The target is a PqqD family protein from Victivallales.

Target sequence: MKIKDGYILREIAEIPVAVPVNDAARSFNGMIRLNSTGAFLWRLLERKMEKEQLAEACVCRYRIDRSEAEKHVTEFLDLLRKNGLLDE

Starting minibinder: SIRLRRRYRRYRRRFRKLLLKNELSPAEAREVKMLFHRVTRLHPILVAMGEEPDAGLSEEEAEINAELNRQPSTYVQYLWNHQ

Backbone model:
Amino acid sequence: MKIKDGYILREIAEIPVAVPVNDAARSFNGMIRLNSTGAFLWRLLERKMEKEQLAEACVCRYRIDRSEAEKHVTEFLDLLRKNGLLDE
Amino acid sequence: SIRLRRRYRRYRRRFRKLLLKNELSPAEAREVKMLFHRVTRLHPILVAMGEEPDAGLSEEEAEINAELNRQPSTYVQYLWNHQ
């Protein structure tokens, strides 16, 4: 799975946001405000990734339990799916 | 210069405050879109002028940033003009 083409991570007033560019800007009427975990996962998802790799990356990065990492990953992937930003 | 940097910092502060809200009114959604564009345009201008547009974060703004990082990532919908 990965982020669909036409969306980029930007830092606006030191706040990470995902925004549409080019043709995607015509159909996506908003932005995703990311927290630090969301920005981290977004950068990983700029390339093809598996859910397990995302969870492992969170465990290593944040030193949290695997179950907590999986919860954050699932919540973030669901946000992307709900808004049509995930290419699976 | 200093006046442009102060204007940028006012926009930055207001942008952060609006992003904390769980739900935006139609007017607030339009304001977020405006602030997004203004902050995006002013930042490189200030850098080119030798200013530090990201400096001078107040205690209040730092607390807002911390809260934004604790909150889940979220979708912020703009309101389009009714043309």
């Amino acid at each position: 799975m990965k982020i669909k083409d036409g969306y980029i991570l930007r830092e606006i007033a030191e706040i990470p946001v995902a925004v549409p560019v080019n043709d995607a800007a015509r159909s996506f009427n908003g932005m995703i405000r990311l927290n630090s975990t969301g920005a981290f996962l977004w950068r990983l998802l700029e390339r093809k990734m598996e859910k397990e790799q995302l969870a492992e990356a969170c465990v290593c990065r944040y030193r949290i339990d695997r179950s907590e990492a999986e919860k954050h990953v699932t919540e973030f992937l669901d946000l992307l799916r709900k808004n049509g930003l995930l290419d699976e | 210069s200093i006046r442009l940097r102060r204007r940028y910092r006012r926009y930055r502060r207001r942008f952060r405050k609006l992003l904390l809200k769980n739900e935006l009114s139609p007017a607030e959604a339009r304001e977020v879109k405006m602030l997004f564009h203004r902050v995006t345009r002013l930042h490189p201008i200030l850098v080119a002028m030798g200013e530090e547009p990201d400096a001078g974060l107040s205690e209040e703004e730092a607390e807002i940033n911390a809260e934004l990082n604790r909150q889940p990532s979220t979708y912020v919908q703009y309101l389009w003009n009714h043309q």

All structures and binding outcomes here are computed predictions, not measurements.

## Mutant 1: position 15

With glycine in place of the binder's Phe15, computed binding goes down sharply. The phenylalanine, on helix 1, rests against target Ile12, Ile15 and Met31. Glycine has no side chain to cover these hydrophobic residues, which probably explains why no reliable complex is predicted.

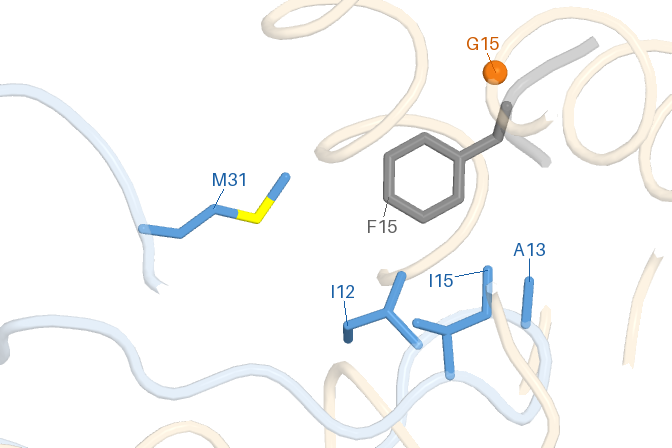
Glycine (orange) in place of Phe15 (gray), overlaid on the earlier pose, with target Ile12, Ile15 and Met31 in blue. Each close-up shows one of several predicted models, with close polar atoms joined by dashes; the text goes by what most predictions agree on, which may be fewer bonds.

## Mutant 2: positions 36, 54 and 68

This mutant has asparagine in place of Phe36, valine in place of Asp54 and lysine in place of Leu68. Computed binding falls steeply, leaving the binder's placement uncertain.

Phe36, on helix 2, covers target Ile12 and Val19, a poor setting for polar asparagine. Leu68, on helix 3, lies against target Ile15 and Arg33, where lysine could be repelled. Either cost might outweigh removing the loop's Asp54 from beside the like-charged target Glu14.

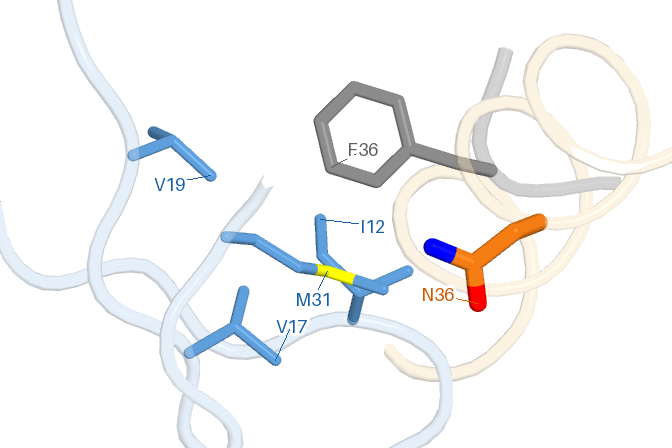
Asparagine in place of Phe36, overlaid on the earlier pose near target Ile12 and Val19.

## Mutant 3: positions 8, 39 and 72

Leucine in place of Tyr8, isoleucine in place of Val39 and glutamate in place of Pro72 send computed binding far down. Originally, Tyr8 grazes target Ala13, Val39 meets target Ile12, and the Pro72 backbone hydrogen-bonds to target Arg33. The mutant has no dependable pose, so a loosened loop or crowding at Ile12 are only guesses.

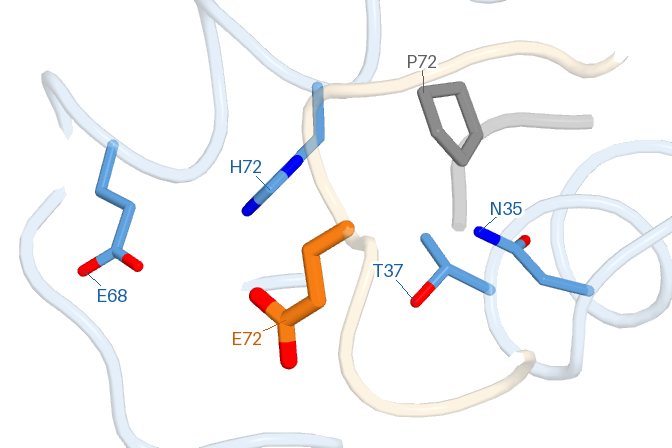
Glutamate in place of Pro72, overlaid on the earlier pose near target Asn35, Glu68 and His72.

## Mutant 4: positions 33 and 75

With arginine in place of Lys33 and valine in place of Tyr75, computed binding goes up. Binder position 33 makes no lasting contact either way. On the binder's strand, Tyr75 touches target Phe28, Gly30, Ile32 and Asn83 and hydrogen-bonds to the Asn29 backbone, while valine keeps only Phe28 and Asn83.

Valine's preference for strands may help, but the contacts don't explain the gain and neither mutation is tested alone. Both are carried forward.

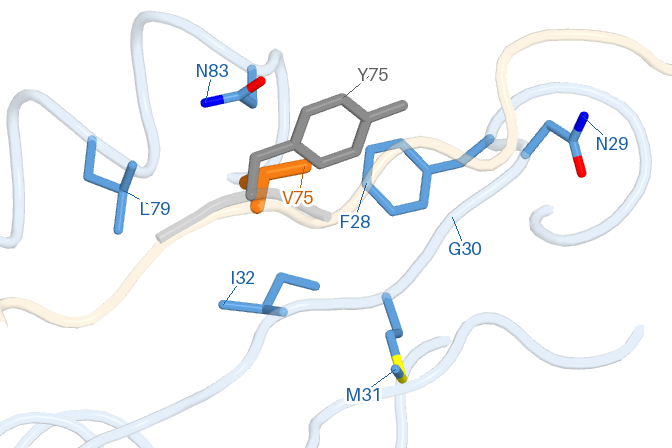
Valine in place of Tyr75, with target Phe28, Ile32 and Asn83.

## Mutant 5: positions 33 and 78

Lysine back in place of Arg33, plus serine in place of Tyr78, lowers computed binding from the best design so far. Tyr78 pairs its backbone with target Asn29 and lies against Asn29 and Gly30, whereas serine holds no steady contact. Lys33 now hydrogen-bonds to target Asn29 and binder Trp80 reaches Gly30, apparently too little to compensate.

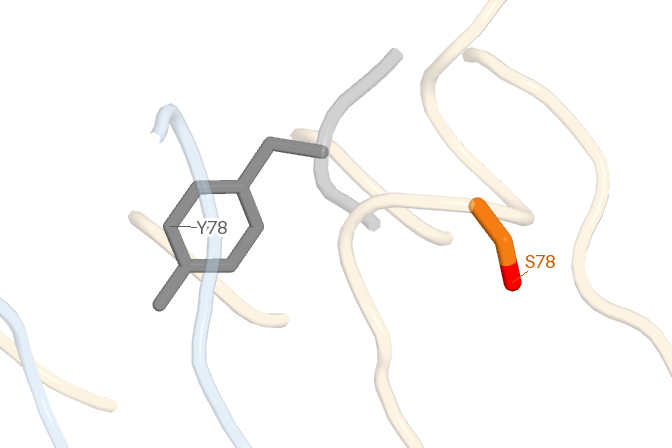
Serine in place of Tyr78, with the old binder overlaid on the new pose.

## Mutant 6: positions 15, 19 and 76

Next come leucine in place of Phe15 and tryptophan in place of both Leu19 and Val76. Computed binding drops heavily, with no trustworthy pose. Between them, the original residues cover target Ile12, Ala13, Ile15, Met31 and Arg33. The tryptophans may be too bulky there, or leucine too small to replace the ring.

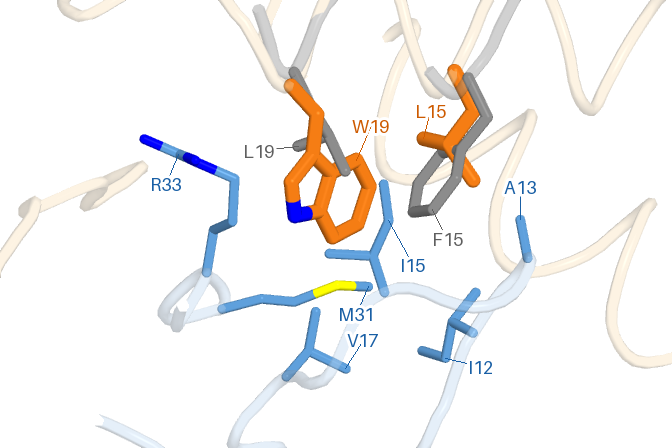
Tryptophan in place of Leu19 and leucine in place of Phe15, with target Ile12, Ile15, Met31 and Arg33.

## Mutant 7: positions 12, 15 and 77

Tyrosine in place of Arg12, methionine in place of Phe15 and aspartate in place of Gln77 take computed binding a long way down. Arg12 leans on target Ala13, and Gln77 only brushes the target around Phe28. Trading the well-packed Phe15 for a flexible chain is a plausible cause, but there is no reliable complex to inspect.

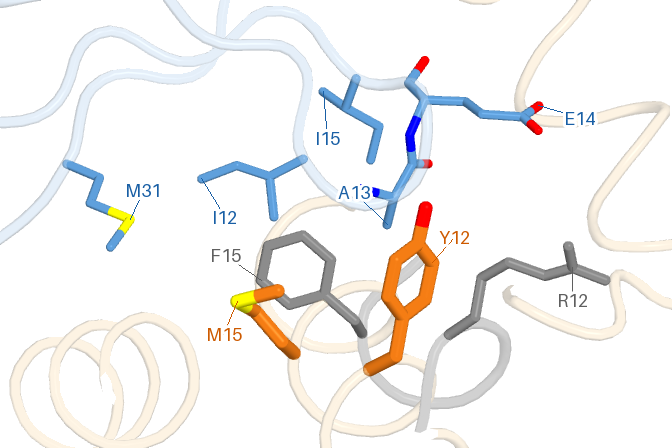
Methionine in place of Phe15 and tyrosine in place of Arg12, with target Ile12, Ala13 and Met31.

## Mutant 8: position 75

With isoleucine in place of Val75, computed binding goes down sharply. Isoleucine keeps target Phe28 and Asn83 and adds Ile32 and Leu79, while neighboring binder Thr74 loses its packing against target Arg33. The extra bulk may disturb how the strand sits. Touching more residues does not guarantee a better prediction.

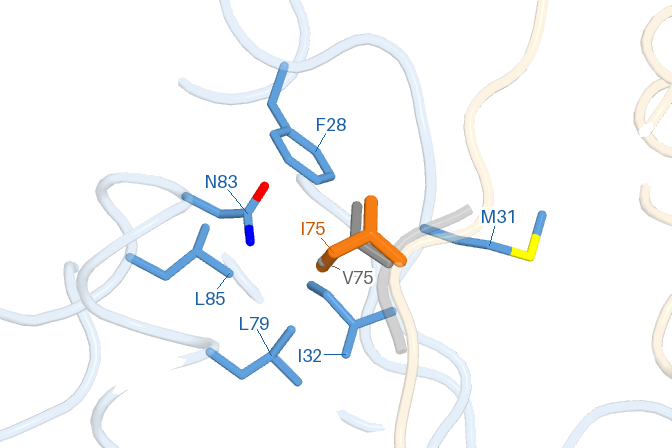
Isoleucine in place of Val75, with target Phe28, Ile32, Leu79 and Asn83.

## Mutant 9: positions 12, 36 and 77

Here the binder has isoleucine in place of Arg12, asparagine in place of Phe36 and leucine in place of Gln77. Computed binding plunges, and no convincing complex emerges. As in mutant 2, the ring covering target Ile12 and Val19 is gone. That makes Asn36 a suspect, though it has company both times.

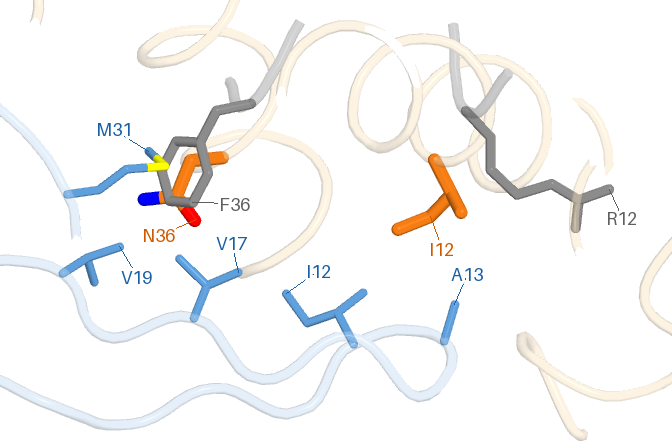
Asparagine in place of Phe36 and isoleucine in place of Arg12, with target Ile12, Ala13 and Val19.

## Mutant 10: positions 68 and 79

Methionine in place of Leu68 and phenylalanine in place of Leu79 bring computed binding down. Methionine still touches target Ile15 and Arg33, but the backbone hydrogen bond to Arg33 disappears. Binder position 79 only skims target Asn29 either way, so the lost bond seems the likelier cause.

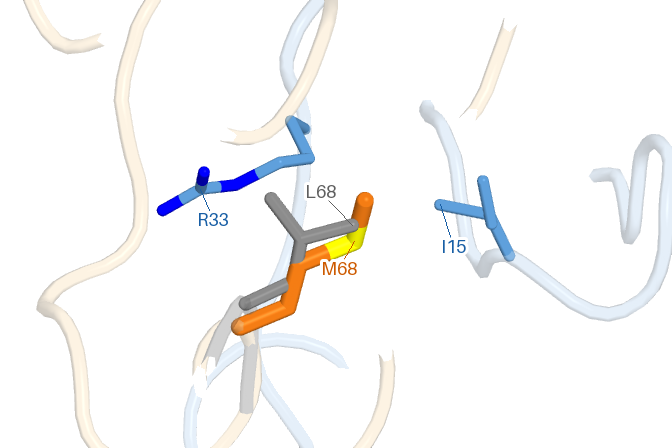
Methionine in place of Leu68, with target Ile15 and Arg33.

## Mutant 11: positions 32 and 73

Given lysine in place of Val32 and arginine in place of Ser73, the binder shows a large fall in computed binding and cannot be placed reliably. Val32 hardly reaches target Met31, but Ser73 sits against target Leu34 and Phe76 and hydrogen-bonds to Asn35. A long, charged arginine may not fit that partly hydrophobic spot.

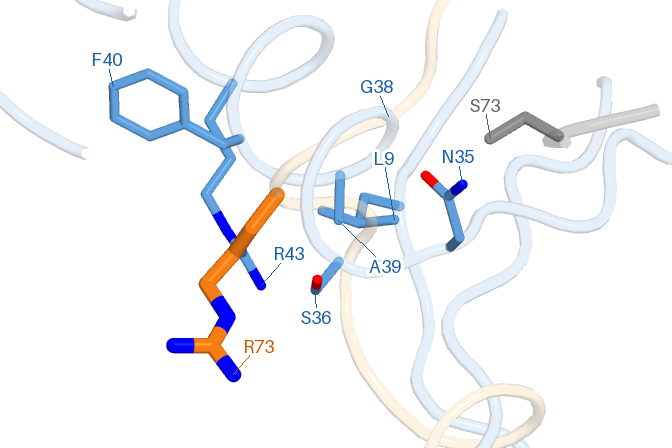
Arginine in place of Ser73, overlaid on the earlier pose near target Asn35, Ser36 and Phe40.

## Mutant 12: position 73

With proline in place of Ser73, computed binding goes up sharply. This loop position gives up serine's hydrogen bonds to target Asn35 and settles against target Thr37, Leu41, His72 and Phe76. Proline's nonpolar ring probably suits this helical surface and may stiffen the loop.

The effects spread. Binder Asn22 and the Leu19 backbone gain hydrogen bonds to target Arg33 as Leu68 loses its own, and binder Tyr78 now pairs with target Met31 instead of Asn29. Pro73 joins the best design so far.

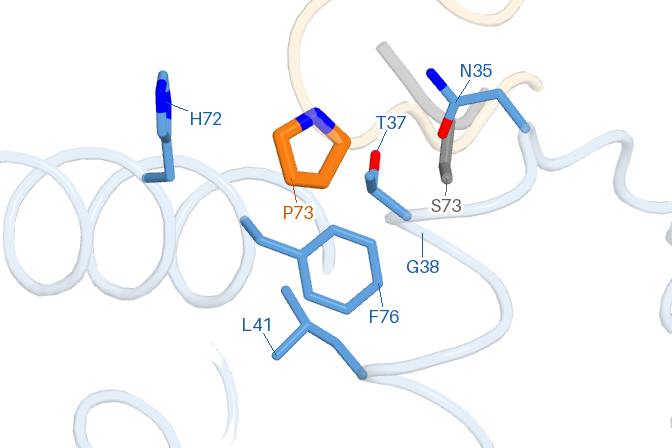
Proline in place of Ser73, with the old binder overlaid on the new pose near target Thr37, Leu41, His72 and Phe76.

## Mutant 13: positions 16 and 78

Leucine in place of Arg16 and asparagine in place of Tyr78 reduce computed binding. Leucine still touches target Ala13 and Ile15 but lacks arginine's salt bridge to Glu14 and hydrogen bond to the Ala13 backbone. Asn78 loses tyrosine's packing on target Met31 and Arg33 and pairs with Asn29 as the pose shifts. Either loss could be responsible.

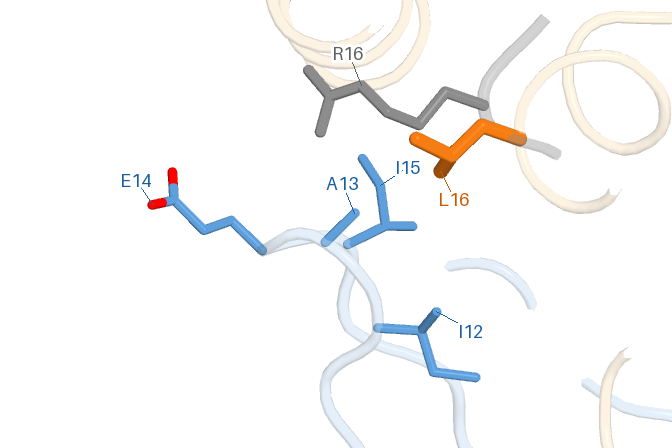
Leucine in place of Arg16, with target Ala13, Glu14 and Ile15.

## Mutant 14: positions 64, 65 and 74

The mutations are glutamate in place of Ile64, threonine in place of Asn65 and histidine in place of Thr74. Computed binding rises. Positions 64 and 65, on helix 3, have little or no target contact before or after.

Like threonine, His74 hydrogen-bonds to target Arg33 and Asn35, and it adds backbone pairing with Asn35. Elsewhere, binder Thr40, Leu57 and Leu68 gain packing. The polar network may explain the gain, though histidine is not tested alone. All three mutations are kept.

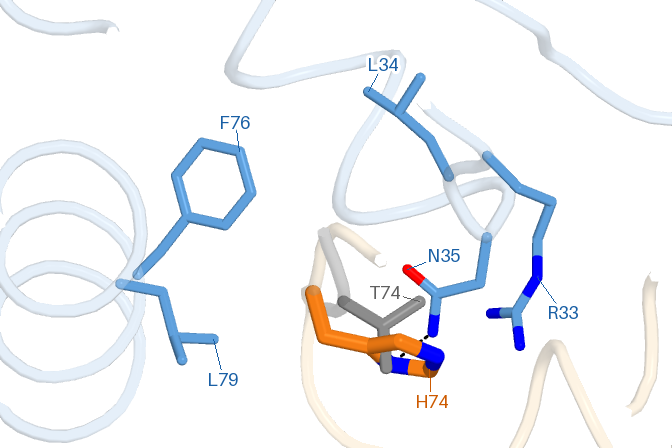
Histidine in place of Thr74, with target Arg33, Leu34 and Asn35.

## Mutant 15: position 79

Valine in place of the binder's Leu79 moves computed binding down. Leucine rests on target Phe28, whereas valine packs and pairs with Met31. Meanwhile, His74 loses backbone pairing with target Asn35, and Val75 leaves target Trp42 and Leu80. The local gain seems to cost the strand its fit further along.

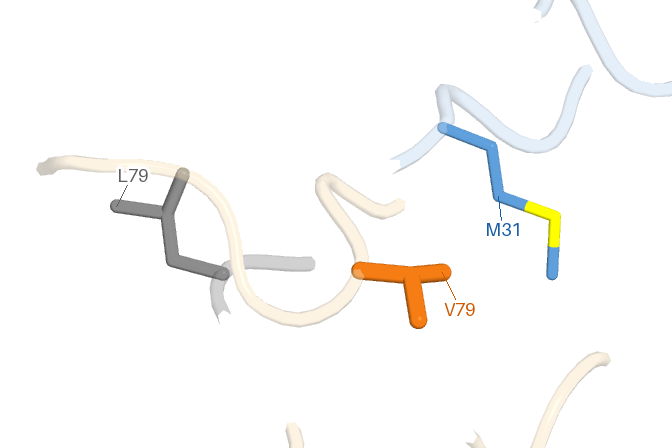
Valine in place of Leu79, with the old binder overlaid on the new pose near target Met31.

## Mutant 16: position 78

With isoleucine in place of Tyr78, computed binding declines. Tyrosine pairs with the backbone of target Met31 and lies over Met31 and Arg33. Isoleucine instead meets target Ile32 and Asn83 in a shifted pose, and binder Phe15 and Phe36 lose Met31. Together with the serine and asparagine mutants, this suggests that tyrosine helps keep the strand aligned.

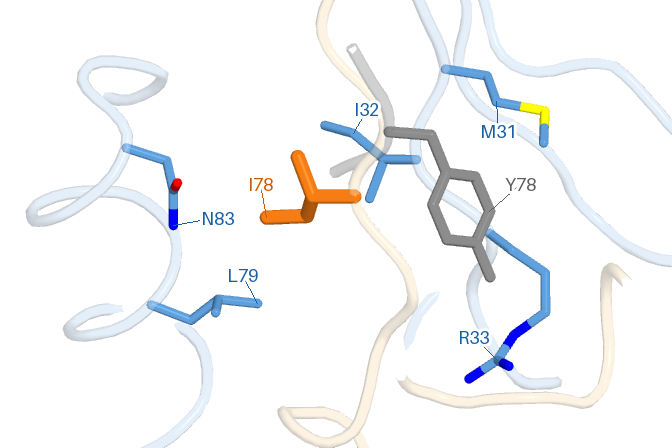
Isoleucine in place of Tyr78, with target Met31, Ile32, Arg33 and Asn83.

## Mutant 17: position 68

Glutamate in place of Leu68 drives computed binding far down. It keeps leucine's contacts with target Asn35 and exchanges packing on Arg33 for a salt bridge, while binder His74 loses its hydrogen bond to that arginine. The new charge may disrupt the existing network and be costly to remove from water.

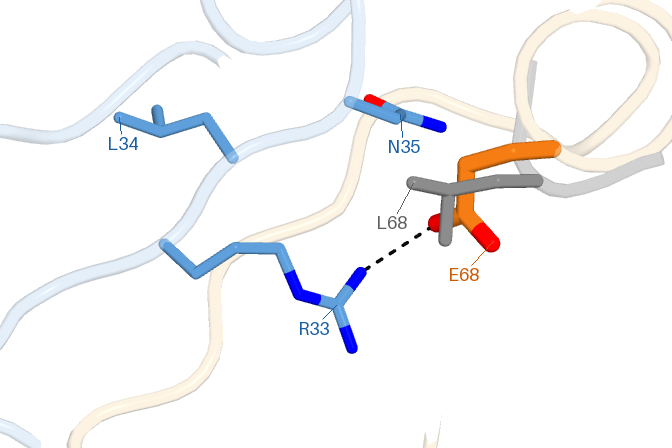
Glutamate in place of Leu68, with target Arg33, Leu34 and Asn35.

## What the predictions favor

The best design overall is mutant 14, with computed binding far above the start. It carries Arg33, Glu64, Thr65, Pro73, His74 and Val75.

Final sequence: SIRLRRRYRRYRRRFRKLLLKNELSPAEAREVRMLFHRVTRLHPILVAMGEEPDAGLSEEEAEETAELNRQPPHVVQYLWNHQ

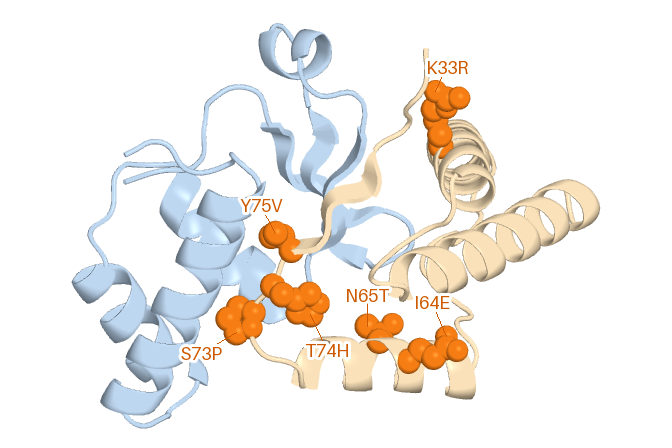
The final complex, with the target pale blue, the binder pale orange and the mutated side chains as orange spheres.

The predictions favor hydrophobic cover for target Ile12, Ile15, Val19 and Met31, supplied by the binder's aromatic Phe15 and Phe36 and its aliphatic Leu19. Of these, only Phe15 is tested alone. Nearby, binder Arg16 offers a hydrogen bond to the backbone of target Ala13.

They also favor a loop and strand running along target residues 29 to 35. On the binder, that means a compact proline at 73 against the target's helices, a hydrogen-bonding side chain at 74, a small hydrophobic valine at 75, and backbone pairing through Val76, Tyr78 and Trp80. Tyrosine is preferred at 78, and leucine at 68 and 79.

The changes to avoid are stripping the aromatic side chains at 15, 36 or 78, enlarging 75, putting a charge at 68, and placing beta-branched residues at 78 or 79. A new contact or salt bridge can still lower computed binding when it comes at the expense of the surrounding fit.